Designing a minibinder against a Corynebacterium molybdopterin converting factor

How can a small helical protein cover a surface that mixes charged side chains, aromatic rings and exposed backbone? Burying a ring is usually favorable, but a polar group that loses its water needs a new partner. That was the problem posed by this site on molybdopterin converting factor from Corynebacterium.

The target sequence was: MTTQHSDPAYVYEQTGRVTGTVITDAPLESLAAQASKDTLTQAMGALVRFEGIVRDHDGGQSVATLAYEAHPSAPEELARVAAEVAASHPVRIYAAHRTGDVPIGELAFLVLVASAHRGEAFAACAEVADRVKAEVPIWKKQGLVSGETQWVGIDE

The starting minibinder, 88 residues long, was: GEEKLEEEIKKFFREELKERRSLIIAMFKRYREKKKSEEEYKDYVDFIMKMNFAKIYSELKKKFPNVTFEEALKLYEEVKEEFLEELR

Predicted complex (target, then binder):
């Protein structure tokens, strides 16, 4: 007997979905547990989590401060990217990006991808991360320990 | 000299913007379709070009480690204007 969760037609009906997209100045760590529950269902056997974490250095220089600035269109663009990737992969996607001052060691960017099998989750997660970096209008300013301020692109 | 270095840096910016041209055009087109004001469109274009500067500058520093942020930005602004003019 096949249970509902193992039926291939049912599994694929649970894919092609965006479970959430968020741009917020609040800590992403507080969202991750619920986002994981929303994204991973009993029909999904894999969950891939990508975390973009603020580091204490960039380009060999020590970073003292870091802030993300998002254009007002960024929420729509994040949602669009997630939806397009979900339309082309048999996956479920959650993506969140933090704005404003982000302390060293905290999450700036979170991607969760669930699928029946790990290969699709890895592929879609990589595509979401790459396309968010390229297409979502967010960038960062960082203040170096030297006192210099630099504009840098968002990283994974 | 200095003038030769500046031309090499501008060439780097031109090449990087050329590789991103199709994506930039698509981003501008999608934003335009939202029926925003001309002022909002201008602000969006400015934001996107600054975002691309930030990405390219990270790579520029690897090839030209002695170039300061201020020097790079000044040269980029010249190349940016050329690039935007070509899109018209």
């Amino acid at each position: 007997m096949t249970t509902q969760h193992s039926d291939p037609a049912y599994v694929y009906e649970q894919t092609g979905r965006v479970t959430g997209t968020v741009i917020t100045d609040a800590p992403l760590e507080s969202l991750a547990a619920q986002a994981s529950k929303d994204t991973l269902t009993q029909a999904m056997g894999a969950l891939v989590r990508f975390e973009g974490i603020v580091r204490d250095h960039d380009g060999g220089q020590s970073v003292a401060t870091l802030a993300y600035e998002a254009h007002p269109s960024a929420p729509e663009e994040l949602a669009r990217v997630a939806a397009e990737v979900a339309a082309s992969h048999p996956v479920r996607i959650y993506a969140a990006h933090r704005t404003g001052d982000v302390p060293i060691g905290e999450l700036a960017f979170l991607v969760l991808v669930a699928s029946a099998h790990r290969g699709e989750a890895f592929a879609a997660c990589a595509e979401v991360a790459d396309r968010v970096k390229a297409e979502v209008p967010i960038w960062k300013k960082q203040g170096l320990v030297s006192g210099e301020t630099q504009w840098v692109g968002i990283d994974e | 000299g200095e003038e030769k270095l500046e031309e090499e840096i501008k060439k780097f910016f031109r090449e990087e913007l050329k590789e991103r041209r199709s994506l930039i055009i698509a981003m501008f087109k999608r934003y335009r379709e939202k029926k925003k004001s001309e002022e909002e469109y201008k602000d969006y274009v400015d934001f996107i070009m600054k975002m691309n500067f930030a990405k390219i500058y990270s790579e520029l520093k690897k090839k030209f480690p002695n170039v300061t942020f201020e020097e790079a930005l000044k040269l980029y602004e010249e190349v940016k204007e050329e690039f935007l003019e070509e899109l018209r």

All structures were predicted, and every effect came from comparing modelled interfaces rather than from measurement. Each variant was built on the running best, initially the starting design, and every substitution was in the binder.

The first variant had isoleucine in place of Phe47 and valine in place of Phe53, both on the second helix, and methionine in place of Phe69 on the third. Phe47 had rested against the target's Glu69, Ala70, His71, Pro137 and Trp139, Phe53 against its Trp151, and Phe69 against its Gln150 and Trp151. Predicted affinity fell sharply, and no reliable binding arrangement emerged. Lost aromatic packing was a plausible cause, though no single position could be blamed.

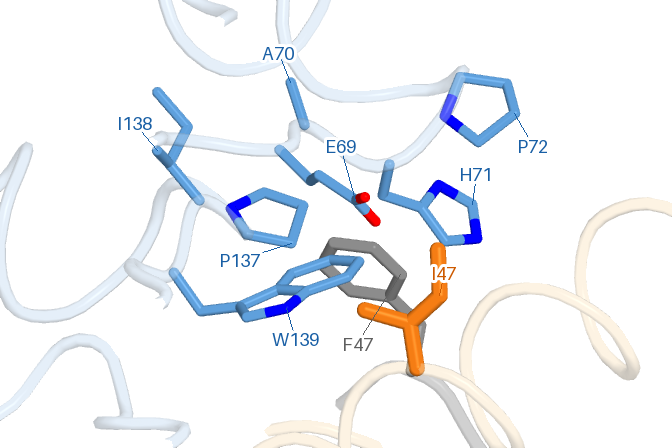
Isoleucine (orange) in place of Phe47 (gray), with target residues including His71, Pro137 and Trp139 in blue. Only one of the repeated predictions is pictured each time, with dashes for its possible hydrogen bonds; some don't hold up in repeat predictions, and the text doesn't count them.

Next came glutamate in place of Met27, valine in place of Lys34 and leucine in place of Met51. On the first helix, Met27 had touched target Glu135, and Lys34 had formed salt bridges with target Glu76 and Glu77. Met51, on the second, had covered target Pro137 and Trp139. The set was predicted to destabilize the complex severely, leaving the binder's placement uncertain. Removing a positive charge and adding a negative one probably suited this acidic surface poorly.

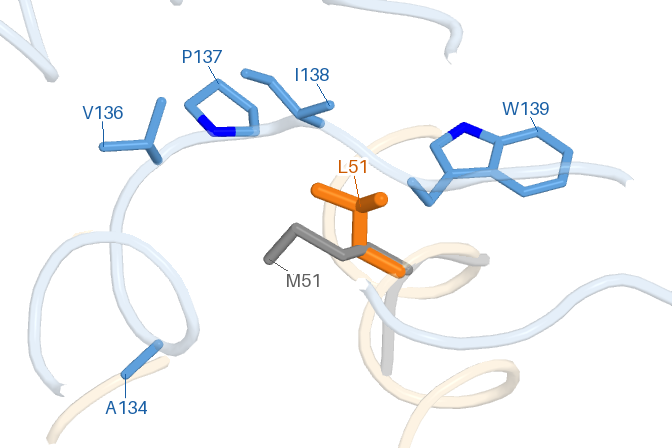
Leucine in place of Met51, overlaid on the earlier pose near target Pro137 and Trp139.

Methionine in place of Lys61 changed a second-helix residue that had only grazed target Gln61 and Gln150. It was predicted to be neutral. Methionine found no lasting contact, and there had apparently been little to lose.

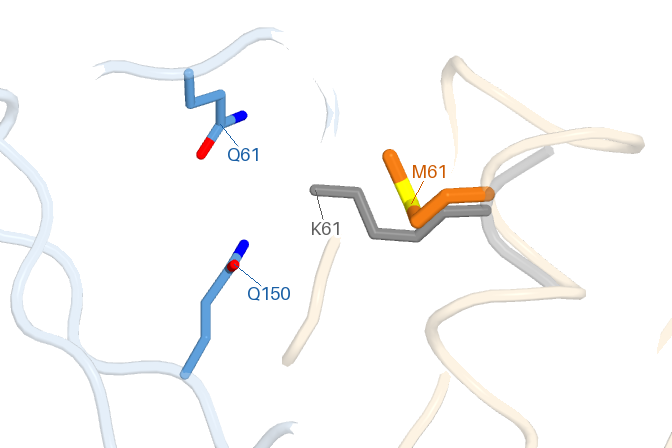
Methionine in place of Lys61, beside target Gln61 and Gln150.

Phenylalanine in place of Lys55, on the same helix, removed a side chain that had hydrogen bonded to the backbone of target Lys133 and Ala134. Predicted affinity fell. The ring lay against target Lys133, Gly153 and Ile154, but that packing presumably could not make up for a missing hydrogen bond donor.

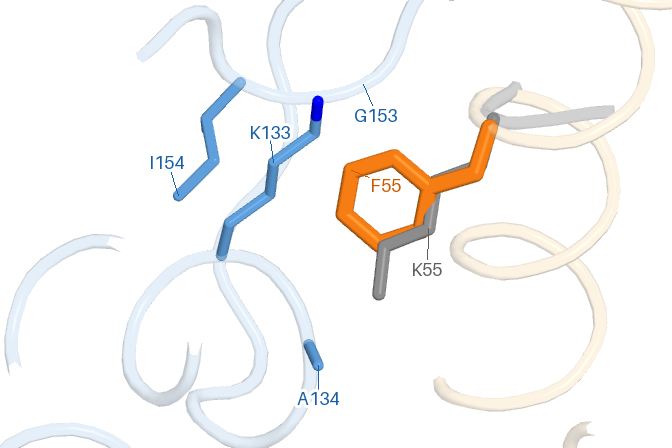
Phenylalanine in place of Lys55, with target Lys133, Ala134, Gly153 and Ile154.

Glutamate in place of Arg30 reversed a charge on the first helix. The arginine had paired with target Glu77 while lying against the like-charged target Arg80. This substitution was predicted to be strongly deleterious, and the binder could no longer be placed with confidence. Repulsion from target Glu77 and Glu135 may have outweighed any attraction to Arg80.

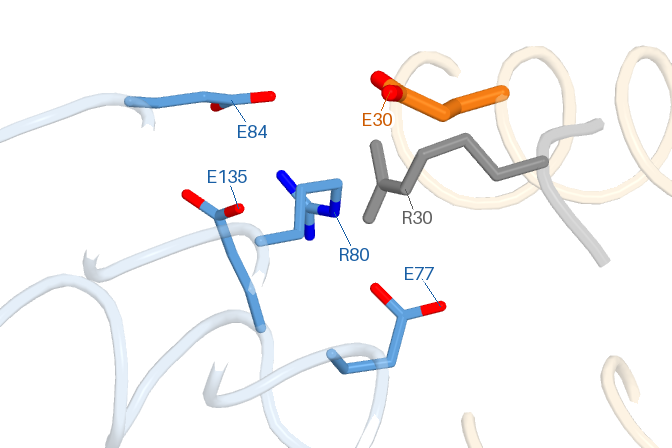
Glutamate in place of Arg30, with target Glu77, Arg80, Glu84 and Glu135.

Another variant combined glutamate in place of Leu23, lysine in place of Phe47 and arginine in place of Ala54. Leu23, on the first helix, had touched target Ala134 and Glu135, and Phe47 the patch around target His71. Ala54 had sat against target Trp151 and Val152, its backbone hydrogen bonded to that of target Gly153. Predicted affinity dropped steeply, with no dependable pose. The cost of burying new charges at packing positions was one possible reason.

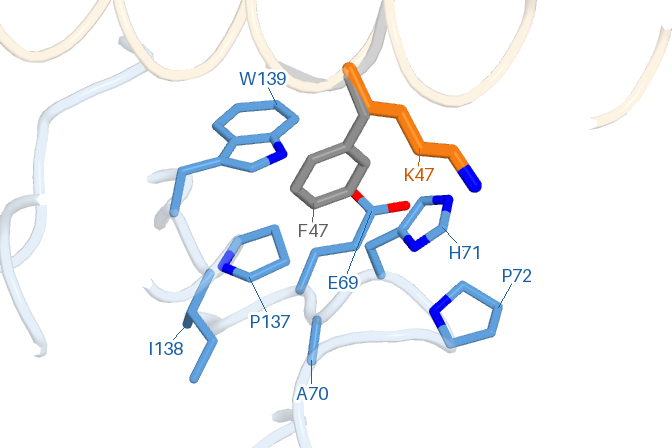
Lysine in place of Phe47, overlaid on the earlier pose near target Glu69, His71 and Trp139.

Threonine in place of Lys61 revisited the glancing contact with target Gln61 and Gln150. Predicted affinity stayed about level. Like methionine, threonine made no persistent contact, suggesting that this position contributed little in the starting design.

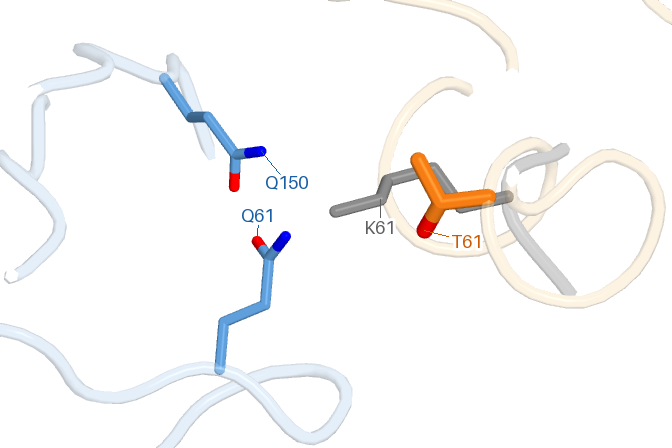
Threonine in place of Lys61, beside target Gln61 and Gln150.

Then came threonine in place of Phe47, isoleucine in place of Ala54 and phenylalanine in place of Tyr57. Phe47 had covered the target's His71 patch, Ala54 had met its Trp151 to Gly153 stretch, and Tyr57 had brushed its Gln150 and Trp151. The combination was predicted to destabilize the complex. Threonine still reached target His71 and Trp139, but neither of the other new residues held a contact. The backbone bond to target Gly153 was gone, perhaps because isoleucine was too bulky for so close an approach.

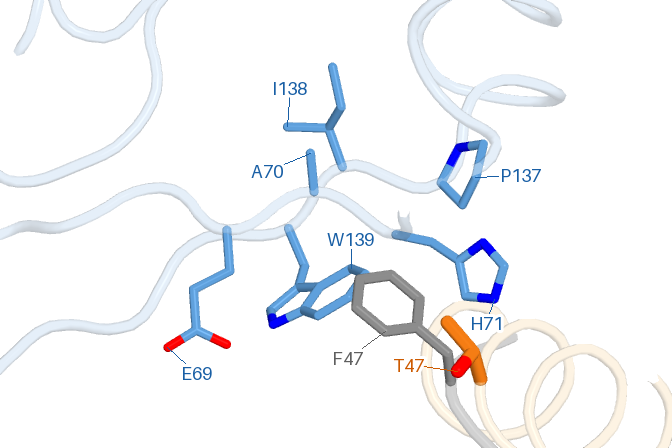
Threonine in place of Phe47, near target His71, Pro137 and Trp139.

A further variant carried arginine in place of Leu23, alanine in place of Phe47 and histidine in place of Phe69. The old residues had packed around target Glu135, His71 and Trp151, respectively. Together the substitutions were predicted to be neutral, and they were not kept. Arginine retained leucine's partners, while alanine touched only target His71 and Trp139. Histidine preserved the packing and added hydrogen bonds to the backbone of target Trp151 and, through its own backbone, to target Glu148. Binder Asp43 gained a hydrogen bond to target His71, while binder Tyr31 left target Ser73. New polar contacts may have balanced lost packing.

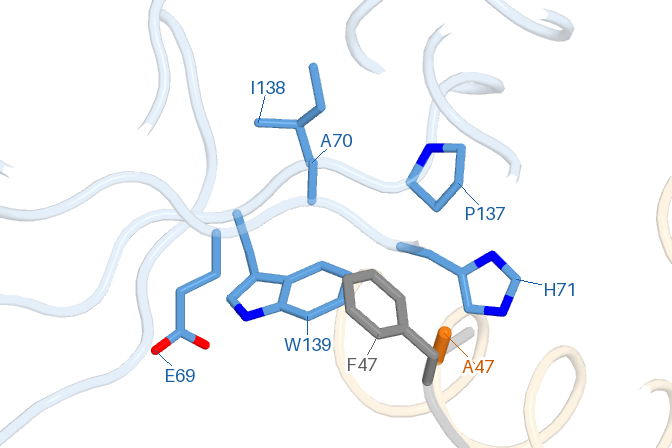
Alanine in place of Phe47, near target His71, Pro137 and Trp139.

Glutamate in place of Arg30 returned alongside isoleucine in place of Ser58 and aspartate in place of Lys61. Arg30 had paired with target Glu77, Ser58 had skimmed target Val152 and Gly153, and Lys61 had grazed the target's glutamines. Predicted affinity plunged, and the pose became unreliable. The charge reversal at position 30 had done this alone, so it was probably sufficient here.

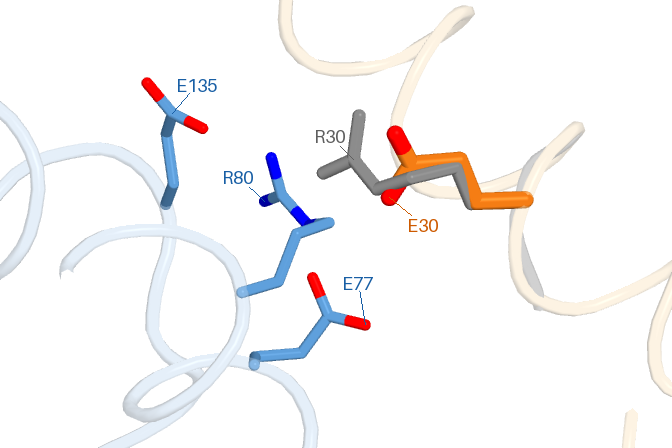
Glutamate in place of Arg30, overlaid on the earlier pose near target Glu77, Arg80 and Glu135.

The next variant had tyrosine in place of Arg30, methionine in place of Lys50 and tryptophan in place of Met51. On the target, Arg30 had met Glu77 and Arg80, Lys50 had met Trp151, and Met51 had met Pro137 and Trp139. These changes were predicted to be highly deleterious. No trustworthy contacts remained to explain why, though lost positive charge or crowding by tryptophan could have contributed.

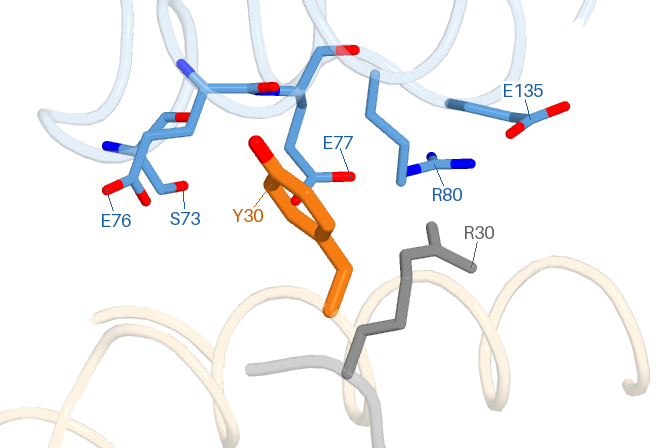
Tyrosine in place of Arg30, overlaid on the earlier pose near target Glu76, Glu77 and Arg80.

Glutamate in place of Lys34 was then combined with leucine in place of both Phe47 and Phe69. The lysine had bridged target Glu76 and Glu77, and the rings had packed around target His71 and Trp151. A large fall in predicted affinity followed, without a well-defined complex. Setting a carboxylate against the target's glutamates was a likely liability, although its effect was not isolated.

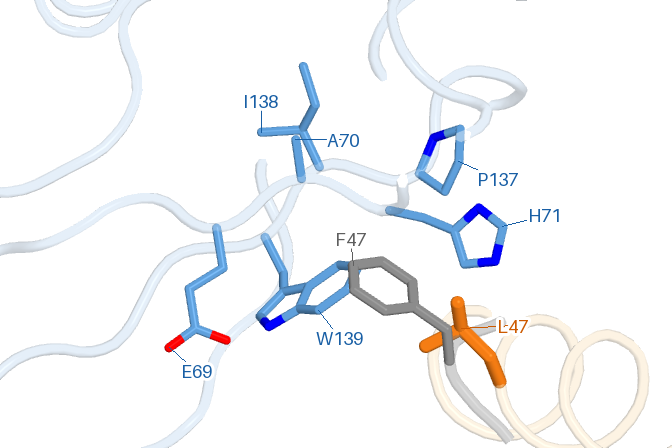
Leucine in place of Phe47, near target His71, Pro137 and Trp139.

Leucine in place of Phe47 also appeared with phenylalanine in place of Leu23 and lysine in place of Ala54. The original residues had lain against the target around His71, Glu135 and Val152, respectively. This variant was predicted to destabilize the complex greatly, and its docking was uncertain. As in the earlier variants that enlarged binder Ala54, crowding near the target backbone may have played a part.

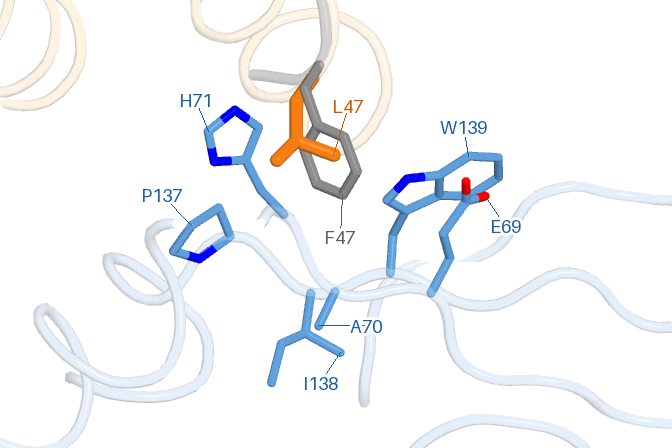
Leucine in place of Phe47, overlaid on the earlier pose near target His71 and Trp139.

Isoleucine in place of Lys34 came with phenylalanine in place of Tyr44 and methionine in place of Phe47. Lys34 had paired with target Glu76 and Glu77, and both aromatic residues had touched target His71. Predicted affinity fell a long way, and no convincing pose was found. Every variant lacking Lys34 had fared this way, hinting that its charge mattered, though it never changed alone.

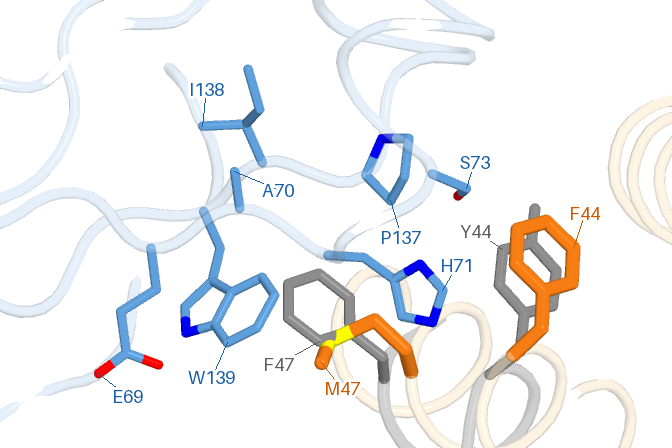
Methionine in place of Phe47 and phenylalanine in place of Tyr44, near target His71, Ser73 and Trp139.

Glutamine in place of Tyr57 replaced a second-helix ring that had lightly touched target Gln150 and Trp151. Predicted affinity was essentially unchanged. Glutamine formed no stable contact, so the ring seemed dispensable in the starting design, which remained the running best.

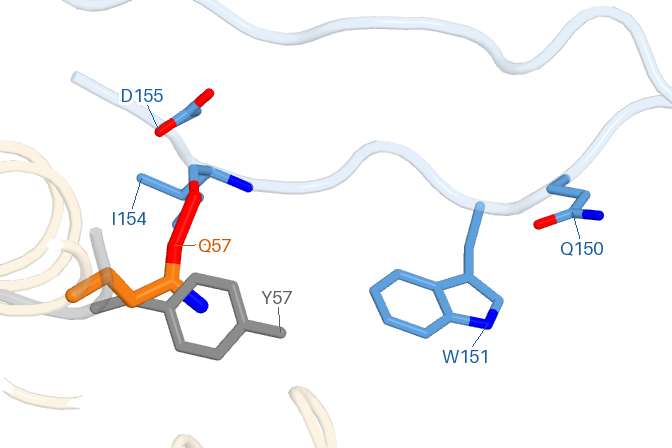
Glutamine in place of Tyr57, near target Gln150, Trp151 and Ile154.

Asparagine in place of Lys55 shortened the side chain that had bonded to the backbone of target Lys133 and Ala134. Predicted affinity rose, and this variant became the running best. Asparagine kept the hydrogen bond to the Lys133 backbone and also packed against that residue. A compact amide could donate a bond where phenylalanine could not, and probably cost less to immobilize and bury than lysine.

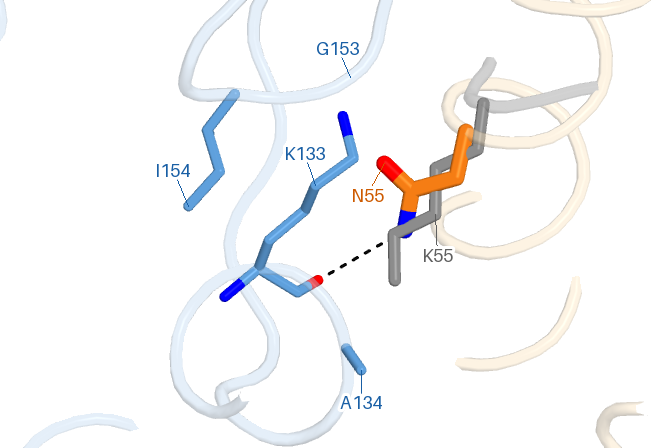
Asparagine in place of Lys55, with target Lys133, Ala134, Gly153 and Ile154.

With Asn55 carried forward, a variant added glutamate in place of Asp43, alanine in place of Phe47 and leucine in place of Met51, all on the second helix. In the running best, Asp43 had no regular partner, Phe47 touched target Ala70, His71, Pro137 and Trp139, and Met51 touched target Pro137. The set was predicted to be beneficial and was kept. Glu43 merely grazed target His71, Ala47 packed against it, and Leu51 covered target Pro137 and Trp139. Binder Lys50 also reached Trp139, while binder Tyr44 and Asn55 gained hydrogen bonds to target Glu77 and Lys133, respectively. Meanwhile, binder Arg30 lost its salt bridge, Leu23 left target Ala134, and Tyr31 left target Ser73. Removing the large ring may have let the helices settle differently, but the credit belonged to the whole set.

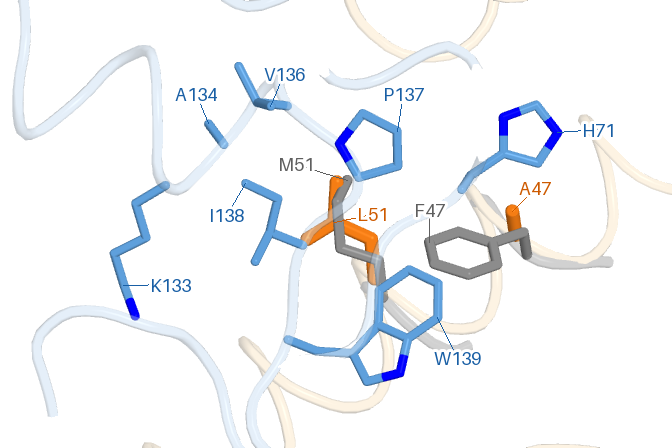
Leucine in place of Met51 and alanine in place of Phe47, near target His71, Pro137 and Trp139.

That design, carrying Glu43, Ala47, Leu51 and Asn55, was the best overall, with a confidently modelled interface and predicted affinity far above the start. Its sequence was: GEEKLEEEIKKFFREELKERRSLIIAMFKRYREKKKSEEEYKEYVDAIMKLNFANIYSELKKKFPNVTFEEALKLYEEVKEEFLEELR

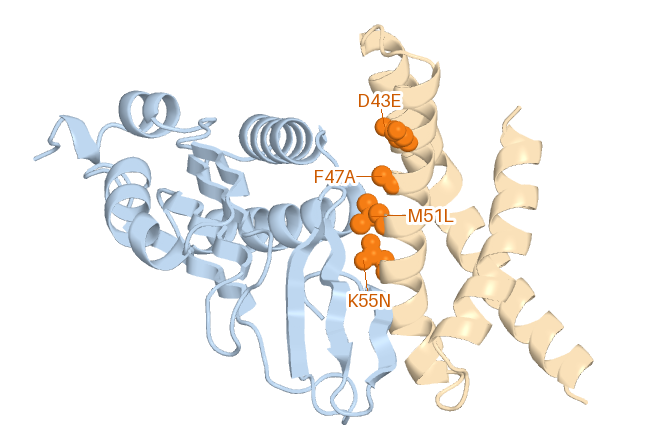
The final complex, with the target pale blue, the binder pale orange and side chains that differ from the start as orange spheres.

What, then, did this target want? Facing its glutamates, the predictions favored keeping the binder's Arg30 and Lys34. Across its His71, Pro137 and Trp139, they favored a small Ala47 together with an aliphatic Leu51, with binder Tyr44 hydrogen bonding nearby. Target Trp151 stayed covered by the binder's Lys50, Phe53, Ala54, Phe69 and Leu73, and the backbone of target Lys133 was best served by a short, neutral donor at binder position 55. Binder positions 57 and 61 tolerated change in the starting design, although both engaged the target in the final one. The predictions most clearly disfavored glutamate at binder position 30 and phenylalanine at 55. Less certainly, since those substitutions came in groups, they also disfavored removing the positive charge at 34 or enlarging the alanine at 54.